Designing a minibinder against ribosomal protein uL6 of Legionella pneumophila

A phenylalanine at the end of a helix sat in the middle of the site on the target, large ribosomal subunit protein uL6 from Legionella pneumophila. Around it lay a loop bearing a tyrosine and a histidine, a short strand, and several acidic side chains. The starting binder had 67 residues and met this surface with two helices. All structures and changes in binding described here came from computation, and none was measured.

Target sequence: MSRVAKAPVIHSANVEVTFVDGVITVKGPKGILTQKINKLVNIQHSKESNKLEFSPASNDPMGWAQAGTARALVRNMVQGVTEGYTVTLELVGVGYRAQSKDKSISLSLGYSHSIEYDLPKGVTVETPNNTTILLKGVDKQVLGQIASEIRAFRPPEPYKGKGVKYAGEQIVRKEAKKK

Starting binder: EEERSREEERDEEFEAFLYQQLQAMAPLLRMYRRNGGNDPESRRKFLYYLYQFFKGEAEEFERRRQQ

The predicted pose of the binder on its target:
Amino acid sequence: MSRVAKAPVIHSANVEVTFVDGVITVKGPKGILTQKINKLVNIQHSKESNKLEFSPASNDPMGWAQAGTARALVRNMVQGVTEGYTVTLELVGVGYRAQSKDKSISLSLGYSHSIEYDLPKGVTVETPNNTTILLKGVDKQVLGQIASEIRAFRPPEPYKGKGVKYAGEQIVRKEAKKK
Amino acid sequence: EEERSREEERDEEFEAFLYQQLQAMAPLLRMYRRNGGNDPESRRKFLYYLYQFFKGEAEEFERRRQQ
């Protein structure tokens, strides 16, 4: 039985990792992220090999599950501060459009007015065309939250598929109903 | 008995409209909590924005139903 949740997380030499009082800080070329780690998880940082290993801190039955969760979070943090993340949304429907602004995005989603959605620091948006939104940043959790919030204004409806969807999302459609 | 049936039937179009407004409220609230200022002026601006947002939606809903 492995005492390490899956494989170690490997980081590049330009990523600095500290773990103090249950809080891990990951600093890389694109930014810095901080995350509180579940007390059931032990993290071992091998600075010589740039490896982070995750294991249960106790005999609690949930220790391995929590170690796996922590590994996934930290892997995402390392990737985020190294390469960054992009989440892509697509707008489906006549008249639905998006326009990026410096600190926000304007959404025309069938409401009586455009929605001005403010973006937090560290998140940028691009609109390569008026039906595609690229959300970029180092924090995968924040990007996912923002993407889900934008989608929530108009989730894809089942008949015509109109709405905001994640790129590659398959929408189960019902057949079109006559009026 | 037909009058009672009408009084007991739910207005599905109106309820769908209400659920759509609640659907929009959640991401707006999360945006405010993430990015909004914590001073009284910022709170007043957000409340006014919400008022204008839902007033516009209500007016459009009524306009469509009168067609």
């Amino acid at each position: 039985m492995s005492r390490v949740a899956k494989a170690p997380v490997i980081h590049s030499a330009n990523v600095e990792v500290t773990f103090v009082d249950g809080v891990i800080t990951v600093k890389g070329p694109k930014g810095i992220l901080t995350q509180k780690i579940n007390k059931l998880v032990n993290i071992q940082h091998s600075k010589e090999s740039n490896k982070l290993e995750f294991s249960p801190a106790s005999n609690d039955p949930m220790g391995w599950a929590q170690a796996g969760t922590a590994r996934a979070l930290v892997r995402n943090m390392v990737q985020g501060v190294t390469e960054g993340y992009t989440v892509t949304l697509e707008l489906v429907g006549v008249g639905y459009r998006a326009q990026s602004k410096d600190k926000s995005i304007s959404l025309s989603l069938g409401y009586s007015h455009s929605i001005e959605y403010d973006l937090p620091k560290g998140v940028t948006v691009e609109t390569p065309n008026n039906t595609t939104i690229l959300l970029k940043g180092v924090d995968k959790q924040v990007l996912g939250q923002i993407a889900s919030e934008i989608r929530a204004f108009r989730p894809p409806e089942p008949y015509k598929g109109k709405g905001v969807k994640y790129a590659g999302e398959q929408i189960v459609r019902k057949e079109a109903k006559k009026k | 008995e037909e009058e009672r049936s009408r009084e007991e039937e739910r207005d599905e179009e109106f309820e769908a409209f209400l659920y759509q407004q609640l659907q929009a409220m959640a991401p707006l609230l999360r945006m405010y909590r993430r990015n909004g200022g914590n001073d009284p002026e910022s709170r007043r601006k957000f409340l006014y924005y919400l008022y204008q947002f839902f007033k516009g939606e209500a007016e459009e809903f009524e306009r469509r139903r009168q067609q």

The binder's first helix made most of the contacts, reaching the target's Phe153, nearby Glu149, and strand residues Tyr117 and Asp118. Its second helix met the loop at target Tyr111 and Ser112. Each round mutated the best binder so far, called the parent.

The first round tested Pro27His in the binder's first helix, where the proline rested against target Glu149, Ala152 and Phe153. The Pro27His variant was predicted to bind the target worse, and the parent was kept. No reliable bound arrangement emerged, so there were no new contacts to inspect. A bulky, polar ring may have fitted poorly so close to the target helix.

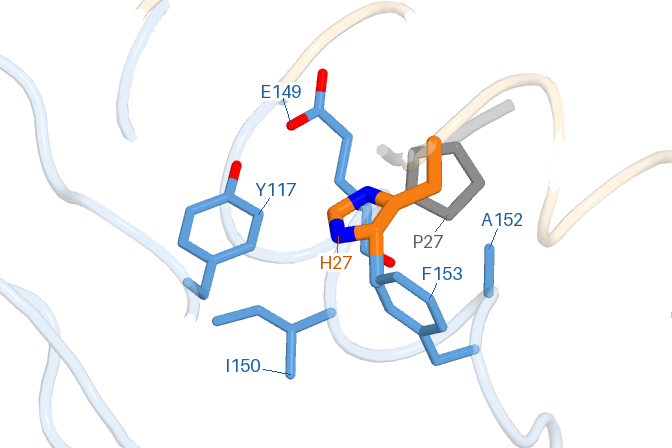
Pro27His near target Glu149, Ala152 and Phe153, with the old side chain in gray, the new one in orange and target residues in blue. Here and below, any dashes link polar atoms that lie close in one sampled model; only those that persist from model to model count as bonds in the text.

The second round combined Ala24Ser and Phe53Tyr. The binder's Ala24 touched target Tyr111 and Phe153, and its Phe53 also lay against Tyr111. For this variant, predicted binding deteriorated sharply, and both mutations were dropped. The binder could not be placed with confidence. Each mutation added a hydroxyl to a nonpolar contact, which can be costly without a hydrogen-bond partner, but their effects could not be separated.

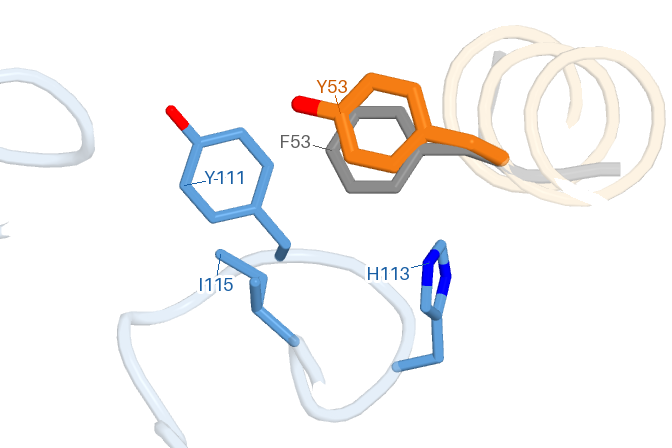
Phe53Tyr, laid onto the parent's pose, with target Tyr111, His113 and Ile115.

Next came Tyr49Gln in the binder's second helix, where the tyrosine only grazed target Ile115 and Glu116. The binder bearing Tyr49Gln was expected to stick to the target about as well as the parent, which stayed in place. The glutamine hydrogen-bonded to the backbone of Glu116, and binder Lys45 gained a salt bridge with target Asp118, while binder Ala24 lost touch with Phe153. The polar gains may simply have offset the lost packing.

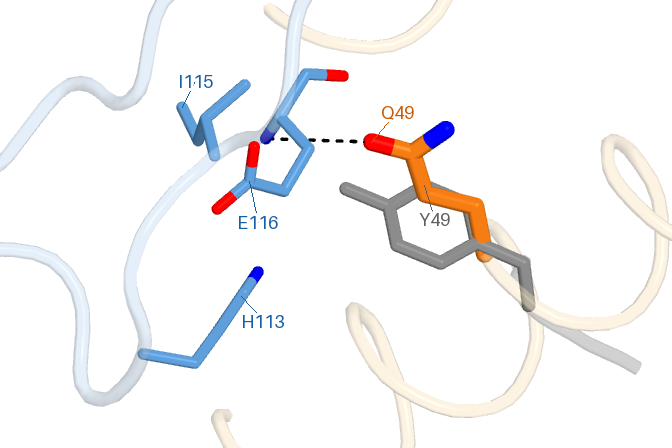
Tyr49Gln beside target His113, Ile115 and Glu116.

The fourth round paired Leu28Glu with Arg30Tyr. The binder's Leu28 leaned on target Phe153, and its Arg30 on Glu149. The variant bound the target far worse in the prediction and was discarded. Its position on the target was uncertain. Putting a carboxylate against an aromatic ring and removing a positive charge beside a glutamate were both plausible causes.

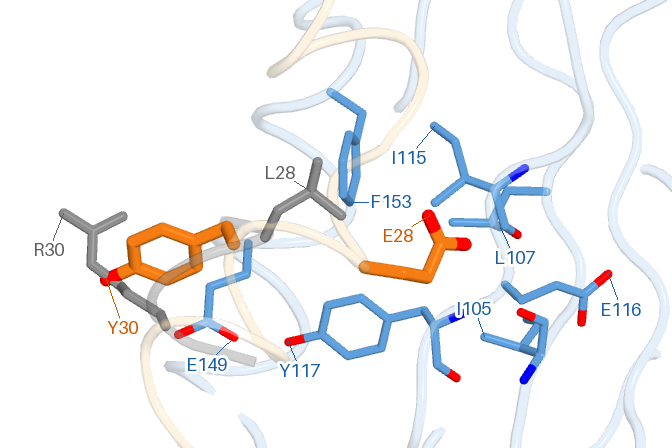
Leu28Glu and Arg30Tyr, laid onto the parent's pose, with target residues including Ile115, Tyr117, Glu149 and Phe153.

Arg34Glu and Gly56Arg followed. The binder's Arg34 formed a salt bridge with target Glu149, hydrogen-bonded to Tyr117 and touched Pro120, whereas its Gly56 just brushed Ser112. For this variant, computed binding fell steeply, and the parent remained. No dependable complex was obtained. The charge reversal probably turned attraction to Glu149 into repulsion, although a long arginine in place of glycine could also have crowded the target loop.

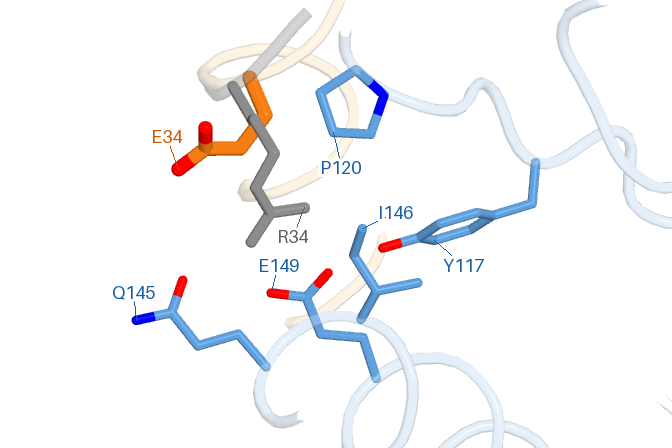
Arg34Glu, laid onto the parent's pose, with target Tyr117, Pro120, Gln145, Ile146 and Glu149.

The sixth round brought together Pro27Leu, Leu28Glu, Arg34Tyr and Glu57Gln. In the parent, Pro27 and Leu28 shared target Phe153, and Arg34 engaged Tyr117 and Glu149. The binder's Glu57 lay against target Tyr111 and hydrogen-bonded to the side chain and backbone of Ser112. The binder bearing these mutations was predicted to stick far worse than the parent and was set aside. It too lacked a trustworthy pose. No single mutation could be blamed, though it repeated two features of earlier weak variants: glutamate at position 28 and loss of the arginine at 34.

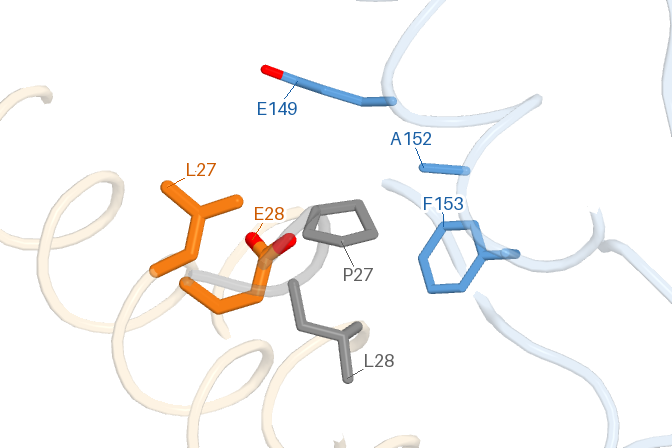
Pro27Leu and Leu28Glu, laid onto the parent's pose, with target Glu149, Ala152 and Phe153.

The seventh round tested Leu28Met alone, at the binder leucine that touched target Phe153. The Leu28Met variant was predicted to bind the target better and became the parent. Methionine kept the contact with Phe153, and binder Phe53 now reached target Ile115. A flexible side chain that was still nonpolar may have let the neighboring hydrophobic residues settle together.

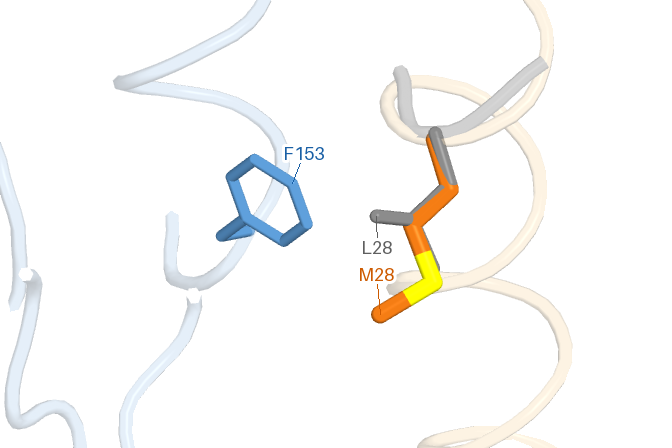
Leu28Met next to target Phe153.

Pro27Val and Glu57Ile were then introduced together. The binder's Pro27 still met target Glu149, Ala152 and Phe153, and its Glu57 touched Tyr111 and hydrogen-bonded to Ser112. For this variant, binding to the target probably improved, according to the prediction, and both mutations were carried forward. Val27 contacted Glu149 and Phe153, while Ile57 made no lasting contact. Binder Gln20 gained hydrogen bonds to target Tyr111 and the backbone of Ala152 and Phe153. Meanwhile, binder Gln23 lost its contacts with Phe153 and Pro155, and Arg34 left Pro120. Valine is compact and restores the backbone hydrogen bond that proline cannot donate, so it may have helped the helix seat itself. The credit, however, belonged to the pair.

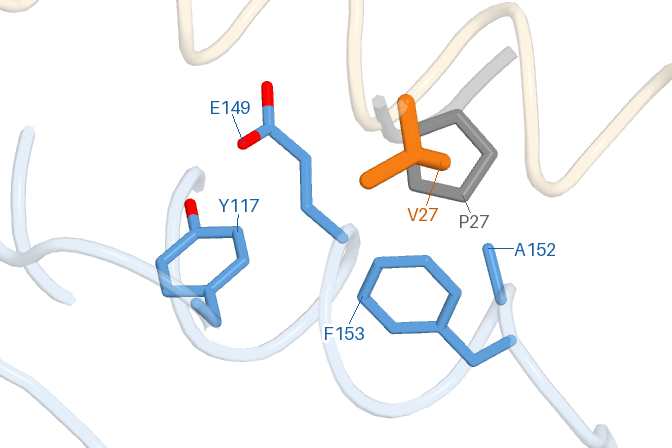
Pro27Val with target Tyr117, Glu149, Ala152 and Phe153.

The ninth round joined Glu12Arg to Met31Gln. The binder's Glu12 had no persistent target contact, and its Met31 lay across target Tyr117 and Asp118. The binder bearing both was modelled as sticking about as well as the parent, and neither was adopted. Arg12 stayed clear of the target, while Gln31 preserved the methionine's contacts and added a hydrogen bond to the backbone of Asp118. Binder Asn35 lost its own bond to that backbone, and binder Lys45 traded a salt bridge with target Glu116 for a bond to its backbone. Polar contacts seemed to have been exchanged with little net gain.

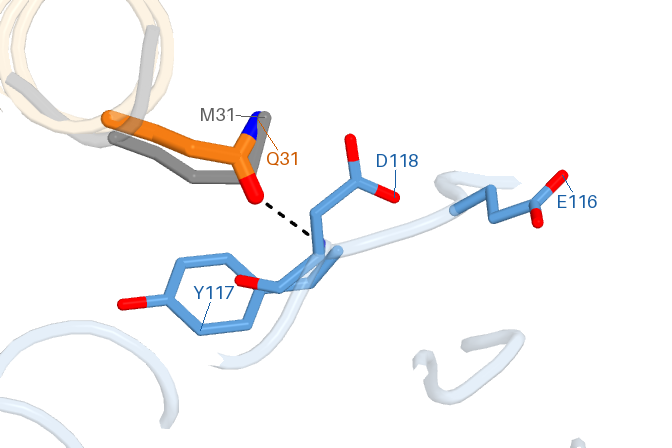
Met31Gln along target Glu116, Tyr117 and Asp118.

The tenth round combined Glu2Arg, Met28Leu, Gly36Tyr and Gln52Arg. The binder's Glu2 and Gly36 made no regular contact with the target, its Met28 touched Phe153, and its Gln52 touched His113. This variant was computed to bind the target better and became the new parent. Tyr36 lay against target Asp118 and hydrogen-bonded to it, and the restored Leu28 reached Ile115 as well as Phe153. Arg52 kept the His113 contact, Arg2 made none, and binder Lys45 lost its salt bridges to target Glu116 and Asp118. The tyrosine's added contact was a plausible source of the gain, as was a more positive binder facing an acidic site, but neither was isolated. Since methionine had earlier outdone leucine, the return to leucine could have been helpful in this new setting or merely tolerated.

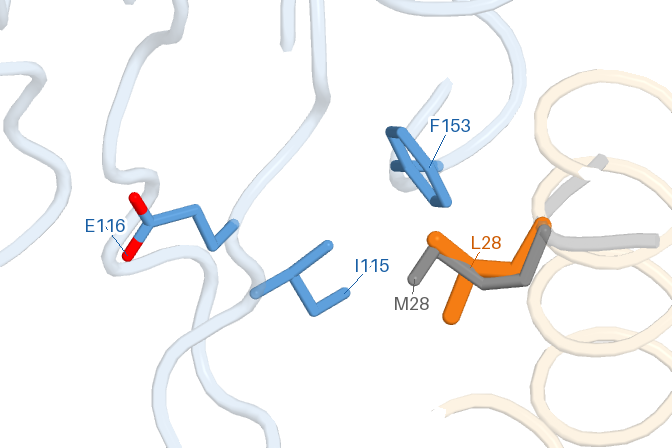
Met28Leu with target Ile115, Glu116 and Phe153.

Gln20Leu and Arg30Leu came next. The binder's Gln20 touched target Tyr111 and Arg154 and hydrogen-bonded to Tyr111 and the backbone of Ala152 and Phe153. Its Arg30 by now only skimmed Gln145 and Glu149. For this variant, predicted binding persisted essentially unchanged, and the parent was retained. Leu20 still touched Arg154 and bonded to Tyr111 through its own backbone, while Leu30 had no stable contact. Neither the glutamine's side-chain bonds nor the arginine's charge appeared indispensable.

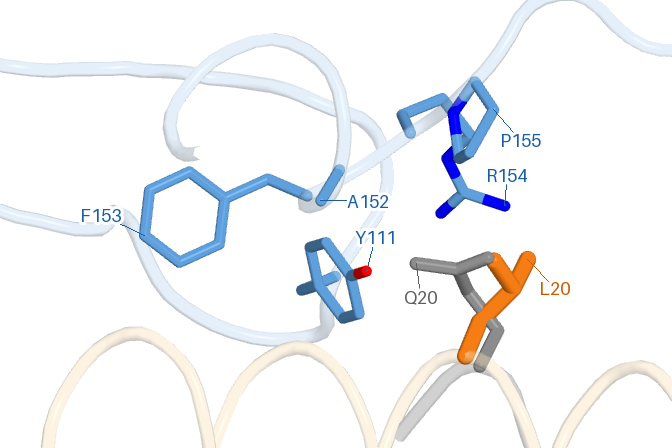
Gln20Leu among target Tyr111, Ala152, Phe153, Arg154 and Pro155.

The twelfth round tested Gln23Arg, at a binder glutamine that hydrogen-bonded to the backbone of target Ala152. The binder bearing Gln23Arg was expected to hold the target about as well as the parent and did not replace it. The arginine kept that bond and also lay against Ala152 and Pro155. Binder Gln20 lost its bond to Ala152, however, and Phe53 lost contact with target Ile115, so gains and losses may have cancelled.

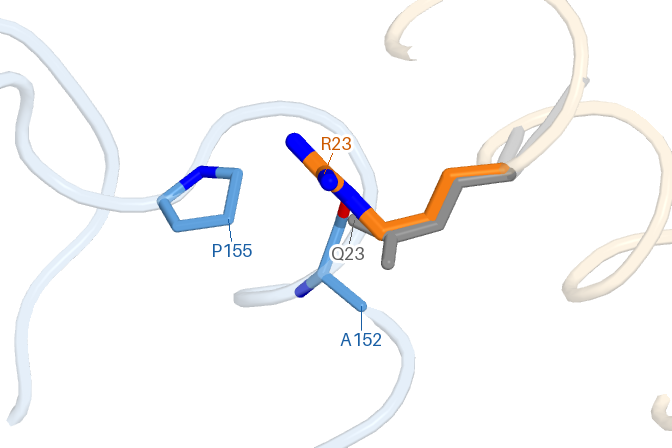
Gln23Arg beside target Ala152 and Pro155.

Glu15Arg was then paired with Ile57Asn, at two binder positions without sustained target contacts. The variant was predicted to bind the target far worse and was rejected. Arg15 remained out of contact, but Asn57 hydrogen-bonded to target Ser112, which binder Gly56 and Glu60 now also reached, and Tyr49 gained contact with target Glu116. On the first helix, Gln20 lost its hold on target Ala152, Phe153 and Arg154. Engaging the Ser112 loop may have shifted the binder away from a better seating.

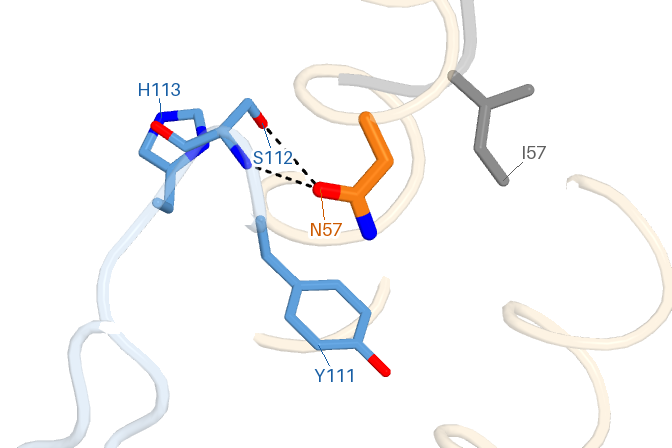
Ile57Asn, with the parent laid onto the new pose, near target Tyr111, Ser112 and His113.

The fourteenth round tested Ala24Ile, where the binder's alanine nestled against target Tyr111 and Phe153. For the Ala24Ile variant, computed binding deteriorated greatly, and the alanine stayed. Isoleucine touched both rings and also Ile115, while binder Phe17 gained contact with Tyr111 and Gln21 bonded to target His113. Yet binder Gln20 lost its bond to Tyr111 and its contact with Arg154, and Gln23 lost its bond to Ala152. The larger side chain probably acted as a wedge where the helix needed to approach closely.

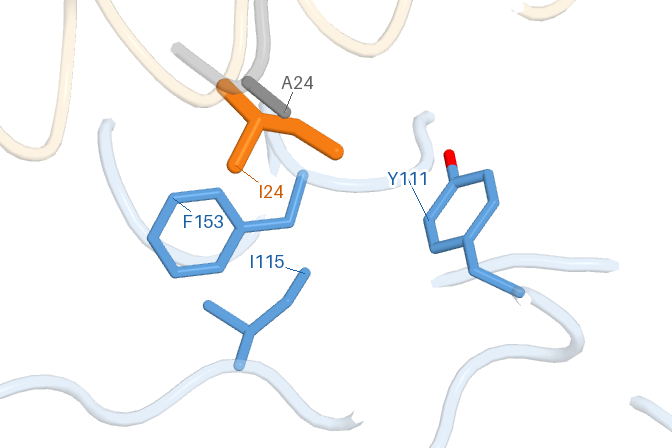
Ala24Ile with target Tyr111, Ile115 and Phe153.

Another round tested Ile57Asn alone, again replacing a binder isoleucine that made no consistent contact. The binder bearing Ile57Asn was predicted to stick worse than the parent, which was kept. Asn57 touched target Tyr111 and again hydrogen-bonded to Ser112, and binder Arg34 regained Pro120. The binder lost the contacts of Gln20 with Arg154, Gln21 with Tyr111, and Leu28 with Ile115. This supported the idea that bonding to Ser112 came at the first helix's expense. The drop was smaller than when Glu15Arg was also present, and no direct contact at position 15 explained the difference.

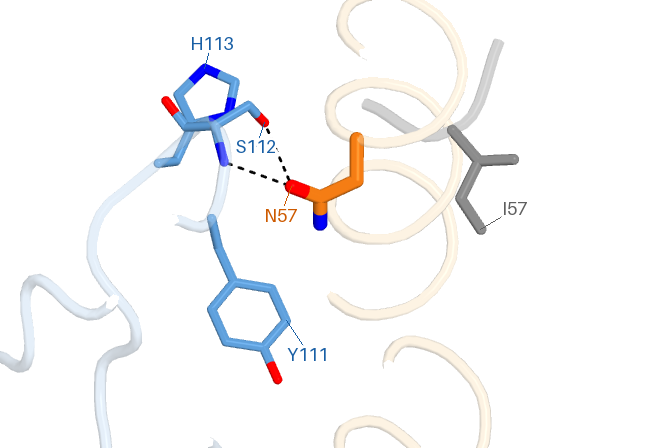
Ile57Asn, with the parent laid onto the new pose, beside target Tyr111, Ser112 and His113.

The best design overall was the one from the tenth round, which differed from the start by Glu2Arg, Pro27Val, Gly36Tyr, Gln52Arg and Glu57Ile. It was predicted to bind far better than the starting binder, and its interface was modelled with confidence.

Final binder: ERERSREEERDEEFEAFLYQQLQAMAVLLRMYRRNYGNDPESRRKFLYYLYRFFKGIAEEFERRRQQ

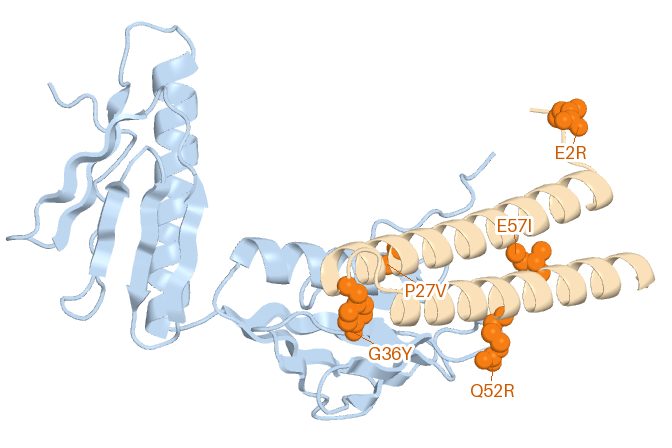
The final complex, with the target in pale blue, the binder in pale orange and the side chains that differ from the start as orange spheres.

The predictions favored a close, nonpolar fit over the target's Tyr111, Ile115 and Phe153. On the binder, this meant a small alanine at 24, a compact valine at 27, leucine or methionine at 28, and phenylalanine at 53. Beside that core, the best design used Arg34 to engage target Glu149 and Tyr117, and Met31, Asn35 and Tyr36 to cover the strand around Asp118, while Tyr49 and Arg52 met His113. Binder positions 20, 23, 30, 31 and 49 accepted other side chains with little predicted change.

The clearest things to avoid were isoleucine's bulk at binder position 24, histidine at 27, and asparagine at 57, where a nonpolar residue that left target Ser112 alone was preferred. On evidence from combined mutations only, the predictions also disfavored glutamate at 28, loss of the arginine at 34, and added hydroxyls at 24 and 53. New hydrogen bonds around the rim often brought no predicted gain, and appeared worth having only when the first helix stayed seated against the target.